The target is a chorismate mutase domain-containing protein from Bacteria. Chorismate mutases convert chorismate to prephenate, a step on the way to phenylalanine and tyrosine. The binder is a 72-residue miniprotein of three helices. Nothing here has been tested at the bench: every structure, and every effect on binding, is a model's prediction.

Target sequence: MMLSTLRDQIDRINRELVGLLGKRLEIAREIARLKKEHRLPILDSERESAIFEEIKCLAIEHQLSSPIVEEIFQIVLDYTKIEMGAI

Starting binder sequence: SRQEQVRDLIRRSLIRFKERFGDLLESDDSDDEQSARNLNLILIFILVLIIFGVRSGIPAEEVIEMIRRVFF

Computed backbone of the complex, before any changes:
């Protein structure tokens, strides 16, 4: 296995990670637009709790520190709330 | 403003991260494989902050300086 091939695989993974963050924000803006149209509140604490429960399990499955992974997703959720105009 | 809210988010997140995980930056031999995973997560944490800051119109240099101030 050549080093250049492994470098290409990491480059692809990096692109996918950034792309997924962007896609998630795109979907969140769509959700906010729909909630505004139907005059529904944007914040959903039960949904947020469910997200963190799943993220904790996923971190454990991949042998990652669940406290650190949860902190990363806390930033993602907090930024998403700002983007949606919820706070 | 939105940009000020994102600056607050970045600052609070950096302080909280250092308080909770500062010990990981000092220890380098509890588990070589686990240490590498933790370092990768820290890099992802930093990347996410830079991405959100820049997306909100904060100069990347400012976000990097905020990181430097807390961690160094």
């Amino acid at each position: 296995m050549m080093l250049s091939t492994l470098r290409d695989q990491i480059d692809r993974i990096n692109r996918e990670l950034v792309g997924l963050l962007g896609k998630r924000l795109e979907i969140a803006r769509e959700i906010a637009r729909l909630k505004k149209e139907h005059r529904l509140p944007i914040l959903d604490s039960e949904r947020e709790s469910a997200i963190f429960e799943e993220i904790k399990c996923l971190a454990i499955e991949h042998q990652l520190s669940s406290p650190i992974v949860e902190e990363i997703f806390q930033i993602v959720l907090d930024y998403t709330k700002i983007e949606m105009g919820a706070i | 403003s939105r940009q000020e809210q994102v600056r607050d988010l970045i600052r609070r997140s950096l302080i909280r991260f250092k308080e909770r995980f500062g010990d990981l930056l000092e220890s380098d031999d509890s588990d070589d494989e686990q240490s590498a995973r933790n370092l990768n997560l820290i890099l992802i944490f930093i990347l996410v902050l830079i991405i959100f800051g820049v997306r909100s119109g904060i100069p990347a240099e400012e976000v990097i300086e905020m990181i430097r101030r807390v961690f160094f």

What does the site look like? Mostly helix, and mostly greasy. The target's Leu17, Val18, Leu21 and Leu25 lie on one stretch, and Ile68, Val69, Ile72, Ile75, Val76, Tyr79 and Ile82 on another. Acids dot the surface: Glu71, Asp78 and Glu83. A loop with Gln63, Leu64 and Ser65 borders it, and Ile87 lies near the chain's end.

The binder meets this with two helices. On helix 1, Val6, Leu9 and Phe17 offer nonpolar surface, while Arg2, Arg16 and Arg20 pair with target acids. On helix 2, Leu41, Ile44, Phe45, Leu49 and Phe52 cover the greasy strip. This starting binder is our first working design, and each mutant is compared with the working design of its moment.

## Leu39Arg

How does Leu39Arg change affinity for the target? Leu39 sits on the binder's helix 2 and touches nothing on the target.

It probably leaves affinity unchanged, so the working design stays. Arg39 finds no target partner either. Elsewhere in the model, the binder's Val48 gains contact with target Ile75, while Arg55 loses its salt bridge with target Glu83. The likely reason for the flat result is simple: a side chain that meets no target residue has little direct say in binding.

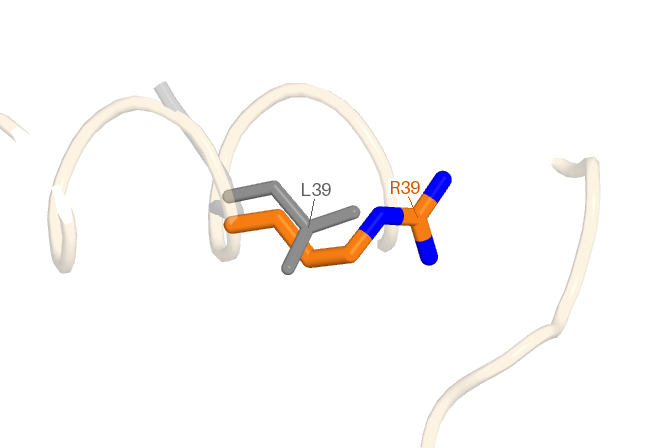
Close-up of Leu39Arg, with the old side chain in gray and the new one in orange; no target residue, which would be blue, is close enough to be drawn. The close-ups each come from a single predicted structure, whose polar contacts are dashed; the text follows the consensus of the predictions, so the two can differ.

## Gln34Glu + Ile51Val

Evaluate the effect of Gln34Glu + Ile51Val on the affinity of the binder for the target. Both residues are on helix 2. Gln34 grazes target Gln63 and Ser65, and Ile51 lightly touches target Leu21.

Affinity is predicted to increase, and this mutant becomes the working design. Yet neither new side chain holds a lasting target contact. The visible gain is next door, where the binder's Phe52 now reaches target Leu25. That may help, since both are nonpolar, but the contacts don't fully explain the result or say which change matters.

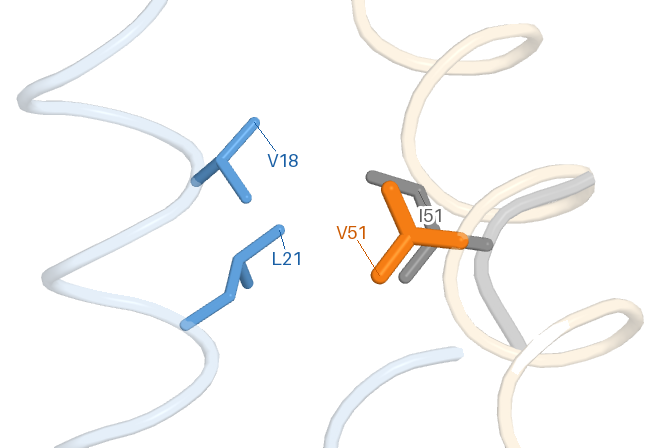
Close-up of Ile51Val, with target residues Val18 and Leu21.

## Val6Tyr + Phe21Ser

Imagine a version of this binder that differs from the working design only by Val6Tyr + Phe21Ser. How would its affinity compare? Val6, on helix 1, lies against target Tyr79 and Ile82. Phe21, in the loop after that helix, covers target Pro67, Ile68 and Glu71.

Much lower, the model predicts, and the working design stays. The binder no longer settles into a trustworthy position on the target, so there are no new contacts to read. One likely contributor is the loss of a large aromatic at 21 for a small polar serine, but Val6Tyr came along too, and the two can't be separated.

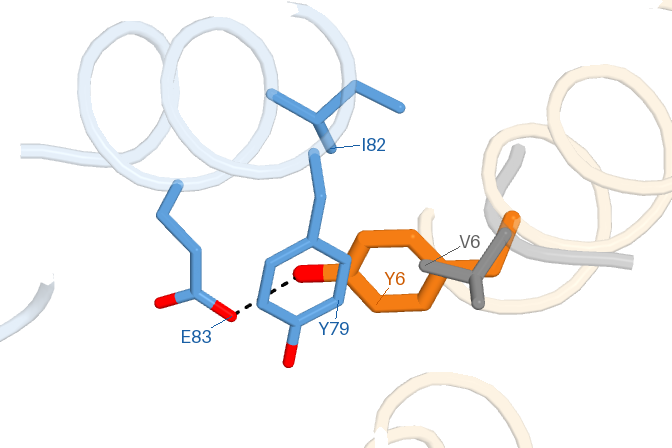
Close-up of Val6Tyr, with target residues Tyr79, Ile82 and Glu83.

## Phe17Tyr + Phe21His

Is binding gained or reduced with Phe17Tyr + Phe21His? Phe17, near the end of helix 1, touches target Ile68 and Glu71. Phe21 covers those two and Pro67.

Reduced, and by a large predicted margin; the working design stays. Tyr17 keeps Glu71 and His21 keeps Pro67 and Glu71, but both let go of Ile68. The binder's Arg37 also loses Gln63 and Leu64. New contacts from Arg16, Phe45 and Val48 don't make up for it. Both replacements are more polar than phenylalanine, which plausibly suits greasy Ile68 less well. Which one costs more remains open.

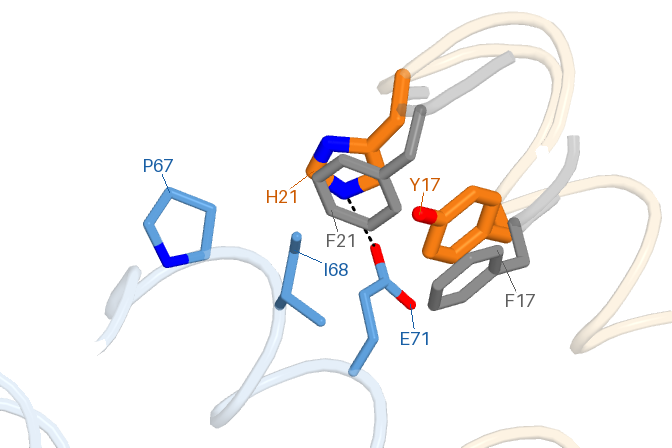
Close-up of Phe17Tyr and Phe21His, with target residues Pro67, Ile68 and Glu71.

## Arg16Gln + Leu47Tyr

How does Arg16Gln + Leu47Tyr change affinity for the target? Arg16, on helix 1, forms a salt bridge with target Glu71. Leu47, on helix 2, just brushes target Val18.

It probably lowers it, and the working design stays. Gln16 still hydrogen-bonds to Glu71, and Tyr47 gains fuller contact with Val18, but Phe52 loses Leu25. Glutamine is neutral, so the charge attraction to Glu71 is gone, which may be part of the cost. The bulkier tyrosine may be another part.

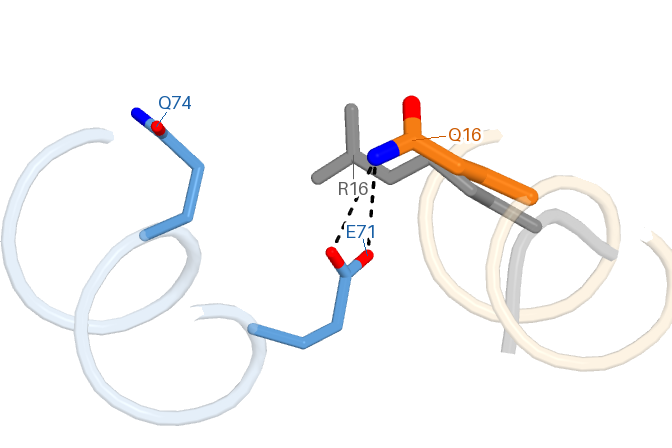
Close-up of Arg16Gln, with target residues Glu71 and Gln74.

## Arg2Glu + Leu41Met

Evaluate the effect of Arg2Glu + Leu41Met on the affinity of the binder for the target. Arg2, at the start of helix 1, rests on target Ile82, close to acidic Glu83. Leu41, on helix 2, fills a pocket of target Leu64, Ile68, Val69 and Ile72.

Affinity is predicted to decrease sharply, and the working design stays. Glu2 still touches Ile82 but now sets a negative charge near Glu83's own. Met41 keeps Leu64 and Ile68 but loses Val69 and Ile72. Like charges repel and nonpolar contact shrinks, so both changes are reasonable suspects, and neither is isolated.

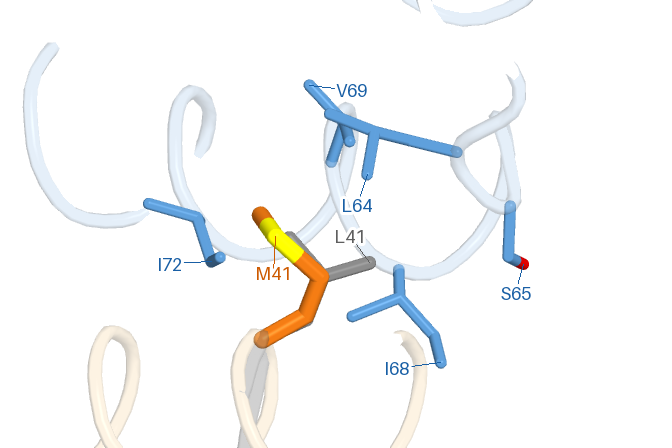
Close-up of Leu41Met, with target residues Leu64, Ser65, Ile68, Val69 and Ile72.

## Val6Pro + Arg16His

Imagine a version of this binder that differs from the working design only by Val6Pro + Arg16His. How would its affinity compare? Val6 touches target Tyr79 and Ile82, and Arg16 bridges to target Glu71.

Roughly the same, by prediction, so the working design stays. Pro6 only skims Ile82, and His16 swaps the salt bridge for a hydrogen bond to Glu71. The binder's Gln5 loses Ile82 and Ser56 its hydrogen bond to Tyr79. In return, Arg12 forms a salt bridge with target Asp78, and Gln3 hydrogen-bonds to the backbone of Ile82. Perhaps these gains offset the losses, the new charge pair especially.

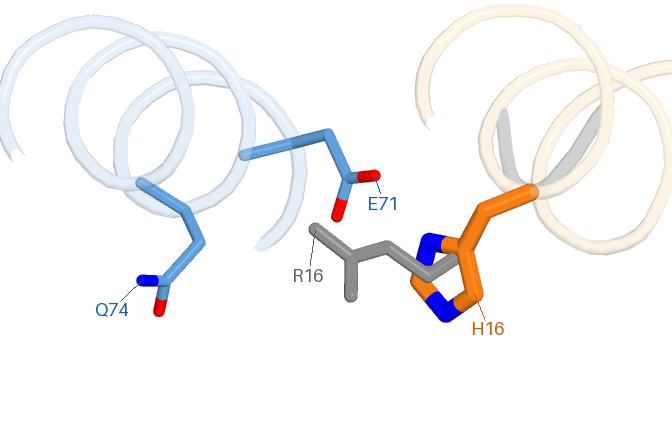
Close-up of Arg16His, with target residues Glu71 and Gln74.

## Leu47Met

Is binding gained or reduced with Leu47Met? Leu47, midway along helix 2, has only a faint touch on target Val18.

Gained, the model predicts, and this mutant becomes the working design. Met47 now lies against target Leu21. Methionine is nonpolar, long and flexible, so it can plausibly reach a greasy neighbor that leucine misses. Here a single change stands alone, so the predicted gain belongs to it.

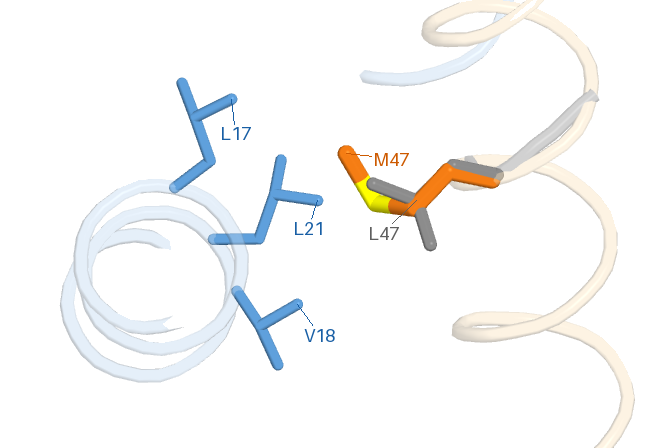
Close-up of Leu47Met, with target residues Leu17, Val18 and Leu21.

## Phe17Met + Ile67Ala

How does Phe17Met + Ile67Ala change affinity for the target? Phe17 touches target Ile68 and Glu71. The binder's Ile67, on helix 3, meets no target residue.

It probably leaves affinity unchanged, and the working design stays. Met17 has only a light hold on Ile68 and Glu71, and Ala67 still touches nothing. Ile44 loses target Ile72, and Met47 loses Leu21. On contacts alone one might expect a cost, and they don't explain why none is predicted.

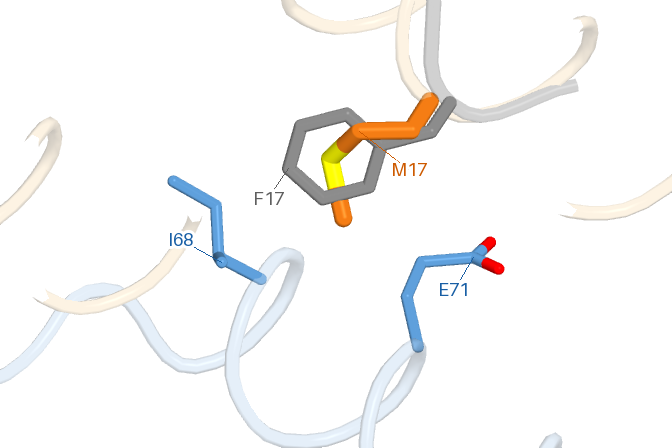
Close-up of Phe17Met, with target residues Ile68 and Glu71.

## Val6Tyr + Asn38Thr

Evaluate the effect of Val6Tyr + Asn38Thr on the affinity of the binder for the target. Val6 touches target Tyr79 and Ile82. Asn38, early on helix 2, rests on target Ile68.

Affinity is predicted to decrease by a large margin, and the working design stays. Tyr6 actually keeps both old partners and adds a hydrogen bond to target Glu83. Thr38, though, barely meets Ile68, and Phe52 loses Leu25. The weakened contact at 38 may contribute, but so may the added bulk at 6; new contacts alone don't guarantee a better predicted fit.

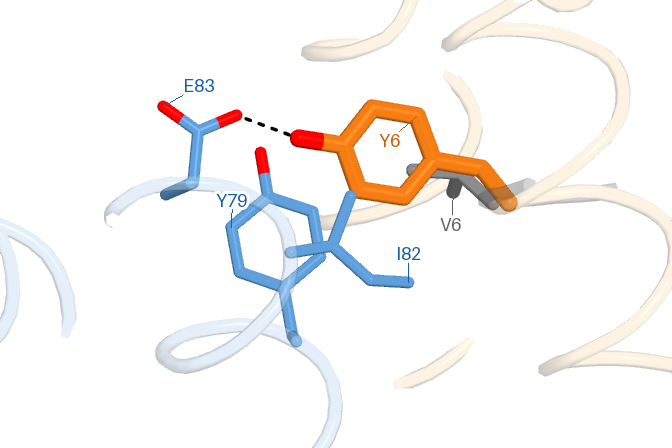
Close-up of Val6Tyr, with target residues Tyr79, Ile82 and Glu83.

## Arg20Val + Leu41Arg

Imagine a version of this binder that differs from the working design only by Arg20Val + Leu41Arg. How would its affinity compare? Arg20, at the end of helix 1, pairs with target Glu71. Leu41 fills the pocket of Leu64, Ile68, Val69 and Ile72.

Far lower, according to the model, and the working design stays. No reliable placement on the target survives, so new contacts can't be described. Placing a charge in a greasy pocket is a likely problem, and losing the positive partner of Glu71 may add to it. The pair leaves their shares unknown.

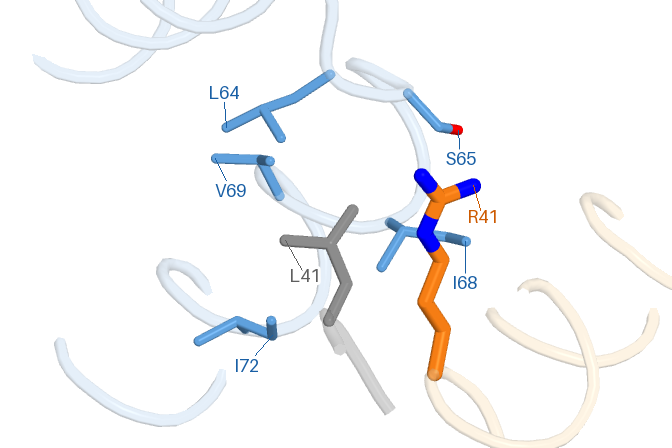
Close-up of Leu41Arg, with target residues Leu64, Ser65, Ile68, Val69 and Ile72.

## Val48Ala + Leu49Ile

Is binding gained or reduced with Val48Ala + Leu49Ile? These neighbors sit mid-helix 2. Val48 lightly touches target Leu21, Ile72, Ile75 and Val76, and Leu49 leans on Ile75.

Reduced, by prediction, and the working design stays. Ala48 keeps only a trace of Ile75, while Ile49 holds it as before. Met47 also loses Leu21, despite small gains elsewhere. Alanine is smaller than valine and offers less nonpolar surface, a plausible reason, though Leu49Ile can't be ruled out.

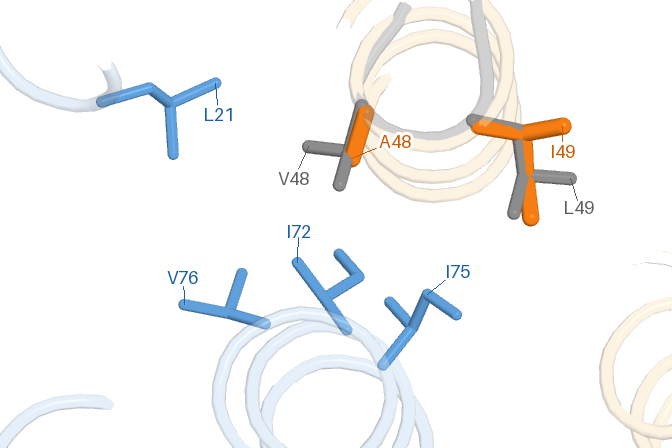
Close-up of Val48Ala and Leu49Ile, with target residues Leu21, Ile72, Ile75 and Val76.

## Phe71Leu

How does Phe71Leu change affinity for the target? This is the binder's Phe71, on helix 3 near the chain's end, and it touches nothing on the target.

It probably leaves it unchanged, and the working design stays. Leu71 makes no target contact either; the one shift is that the binder's Phe17 loses target Glu71. One nonpolar side chain replaces another away from the interface, which fits a flat prediction.

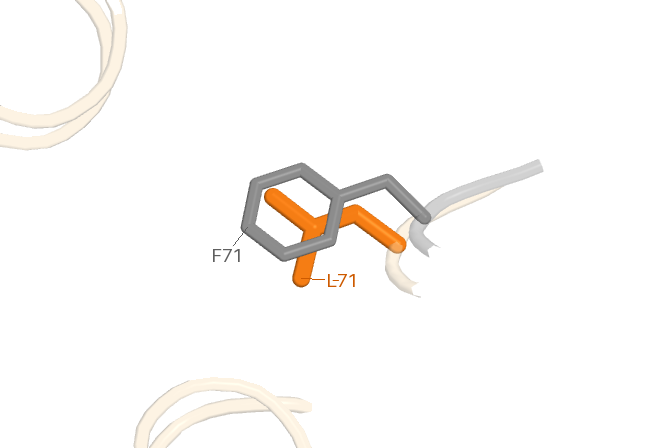
Close-up of Phe71Leu, with no target residue close enough to be drawn.

## Gln5Arg + Met47Arg

Evaluate the effect of Gln5Arg + Met47Arg on the affinity of the binder for the target. Gln5, on helix 1, rests on target Ile82, and Met47 on target Leu21.

Affinity is predicted to decrease, and the working design stays. Arg5 hydrogen-bonds to the backbone of target Ile87, but Arg47 abandons Leu21 for a glancing touch on target Asn14. Swapping a nonpolar side chain for a charged one beside leucine is a likely cost, though Gln5Arg shares the blame.

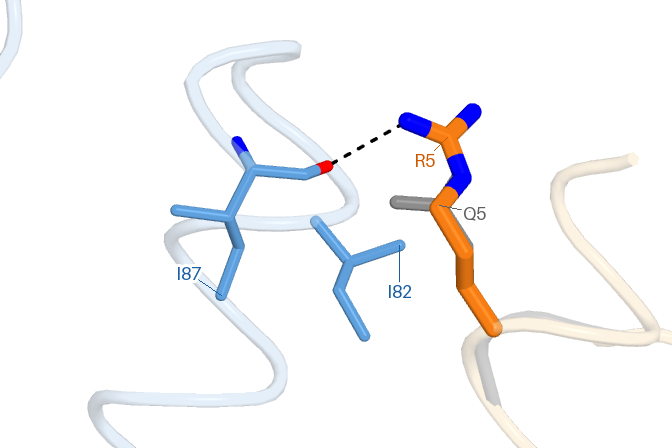
Close-up of Gln5Arg, with target residues Ile82 and Ile87.

## Asn38Ala + Ser56Asn

Imagine a version of this binder that differs from the working design only by Asn38Ala + Ser56Asn. How would its affinity compare? Asn38 rests on target Ile68. Ser56, late on helix 2, hydrogen-bonds to target Tyr79.

Much lower, the model predicts, and the working design stays. Asn56 keeps the bond to Tyr79, but Ala38 has only a slight touch on Ile68. Val6 loses Ile82 and Met47 loses Leu21, while Phe52 trades Leu25 for Leu21. Alanine's small size may explain the weaker contact at 38, but not clearly the size of the drop.

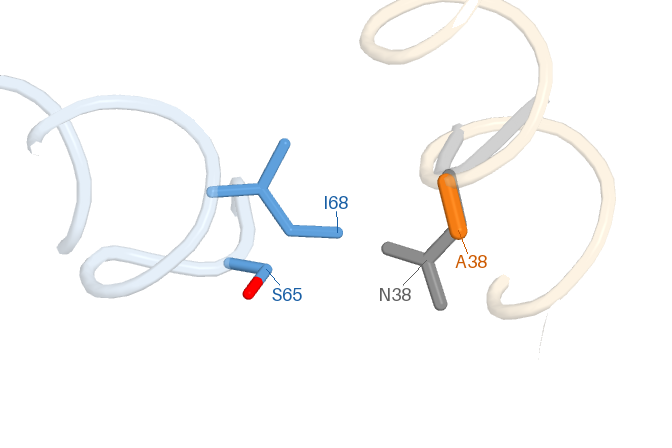
Close-up of Asn38Ala, with target residues Ser65 and Ile68.

## Gly22Pro + Leu43Glu

Is binding gained or reduced with Gly22Pro + Leu43Glu? Gly22 is in the loop between helices 1 and 2, and Leu43 is on helix 2. Neither touches the target.

Gained, by prediction, and this mutant becomes the working design. The new residues don't touch the target either. Around them, Gln5 gains a hydrogen bond to the backbone of target Ile87 and Arg20 closer contact with Glu71, while Met47 loses Leu21. Proline is stiffer than glycine and may steady the loop, but the contacts don't settle the cause.

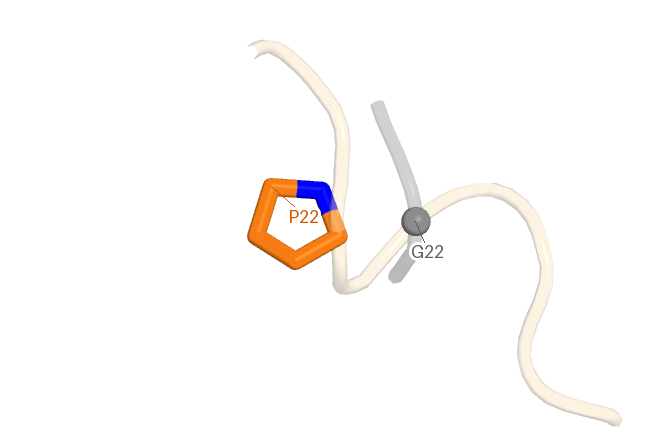
Close-up of Gly22Pro, with no target residue close enough to be drawn.

## Asn38Asp

How does Asn38Asp change affinity for the target? Asn38 still rests on target Ile68.

It probably leaves it unchanged, and the working design stays. Asp38 keeps the contact with Ile68. Arg2 regains its salt bridge with target Glu83, while Gln5 loses its hydrogen bond to the backbone of Ile87. Aspartate is close to asparagine in size, which may be why it fits equally well despite its charge.

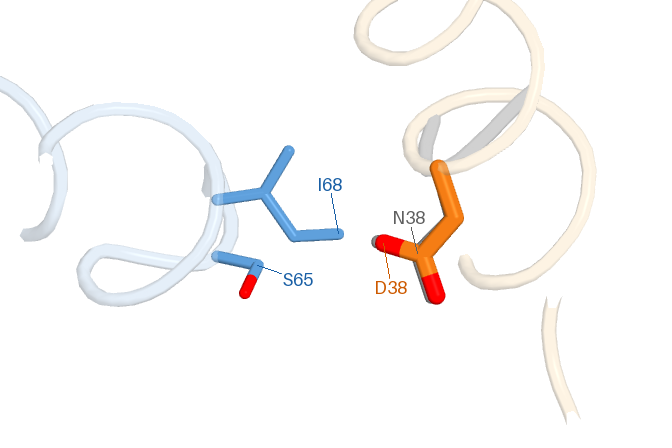
Close-up of Asn38Asp, with target residues Ser65 and Ile68.

## Arg11Leu + Ser56Ala

Evaluate the effect of Arg11Leu + Ser56Ala on the affinity of the binder for the target. Arg11, on helix 1, meets no target residue, and Ser56 now only brushes target Tyr79.

No discernible effect on affinity is predicted, and the working design stays. Leu11 remains without a partner, and Ala56 brushes Tyr79 just as lightly. With so little contact before or after, a flat result is plausible.

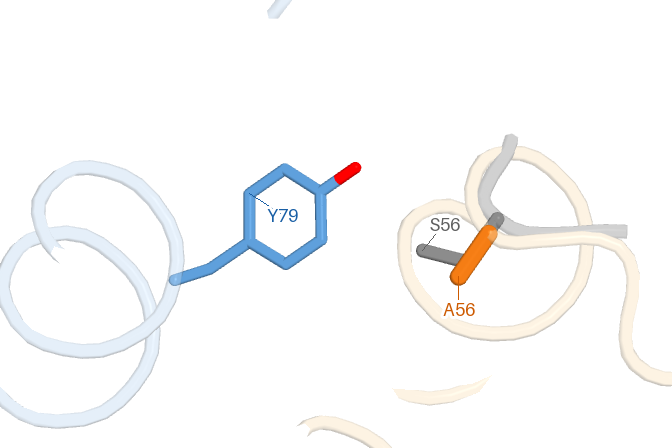
Close-up of Ser56Ala, with target residue Tyr79.

## Where the design ends up

The overall best is the mutant that introduced Gly22Pro + Leu43Glu, which also carries Gln34Glu, Ile51Val and Leu47Met. It is predicted to bind far better than the starting binder.

Final binder sequence: SRQEQVRDLIRRSLIRFKERFPDLLESDDSDDEESARNLNLIEIFIMVLIVFGVRSGIPAEEVIEMIRRVFF

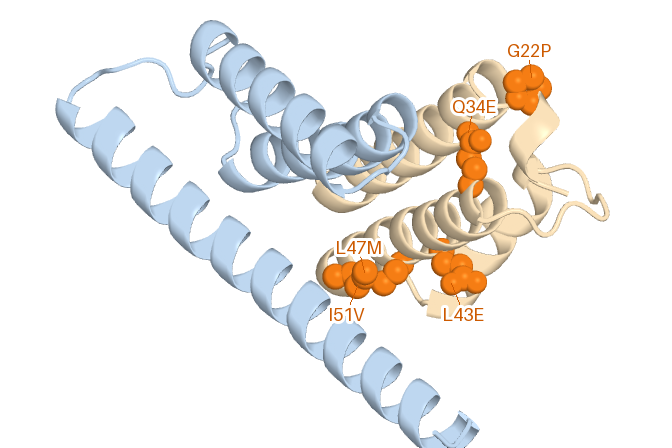
The whole final complex, with the target in pale blue, the binder in pale orange, and the side chains that differ from the start as orange spheres.

## What this target wants from a binder

So what do the predictions favor? First, a greasy face on helix 2. Leu41, Ile44, Phe45, Leu49 and Phe52 cover the target's nonpolar strip from Leu64 to Tyr79. Keep leucine at 41: methionine and arginine there both came with large predicted losses, though never alone. At 47, methionine is favored on its own evidence; the mutants with tyrosine or arginine there fared worse, each with a companion change.

Second, a large aromatic at loop position 21, over Pro67 and Ile68. Serine and histidine both appeared in steep predicted losses, again in pairs. Position 17 looks more forgiving, since methionine was tolerated.

Third, positive charge facing the target's acids: Arg2 and Arg55 near Glu83, Arg16 and Arg20 near Glu71. Avoid a negative charge at 2. Position 16 has some leeway, as histidine was tolerated in one pairing.

Fourth, a side chain at 38 that rests firmly on Ile68. Asparagine and aspartate serve equally in the model; threonine and alanine touched it only lightly, in mutants predicted to be much weaker. At 6, be wary of tyrosine, which twice accompanied a large loss.

Finally, look beyond direct contact. Changes at 39 and 71 did nothing noticeable, yet the pair at 22 and 43 was predicted to help without touching the target at all.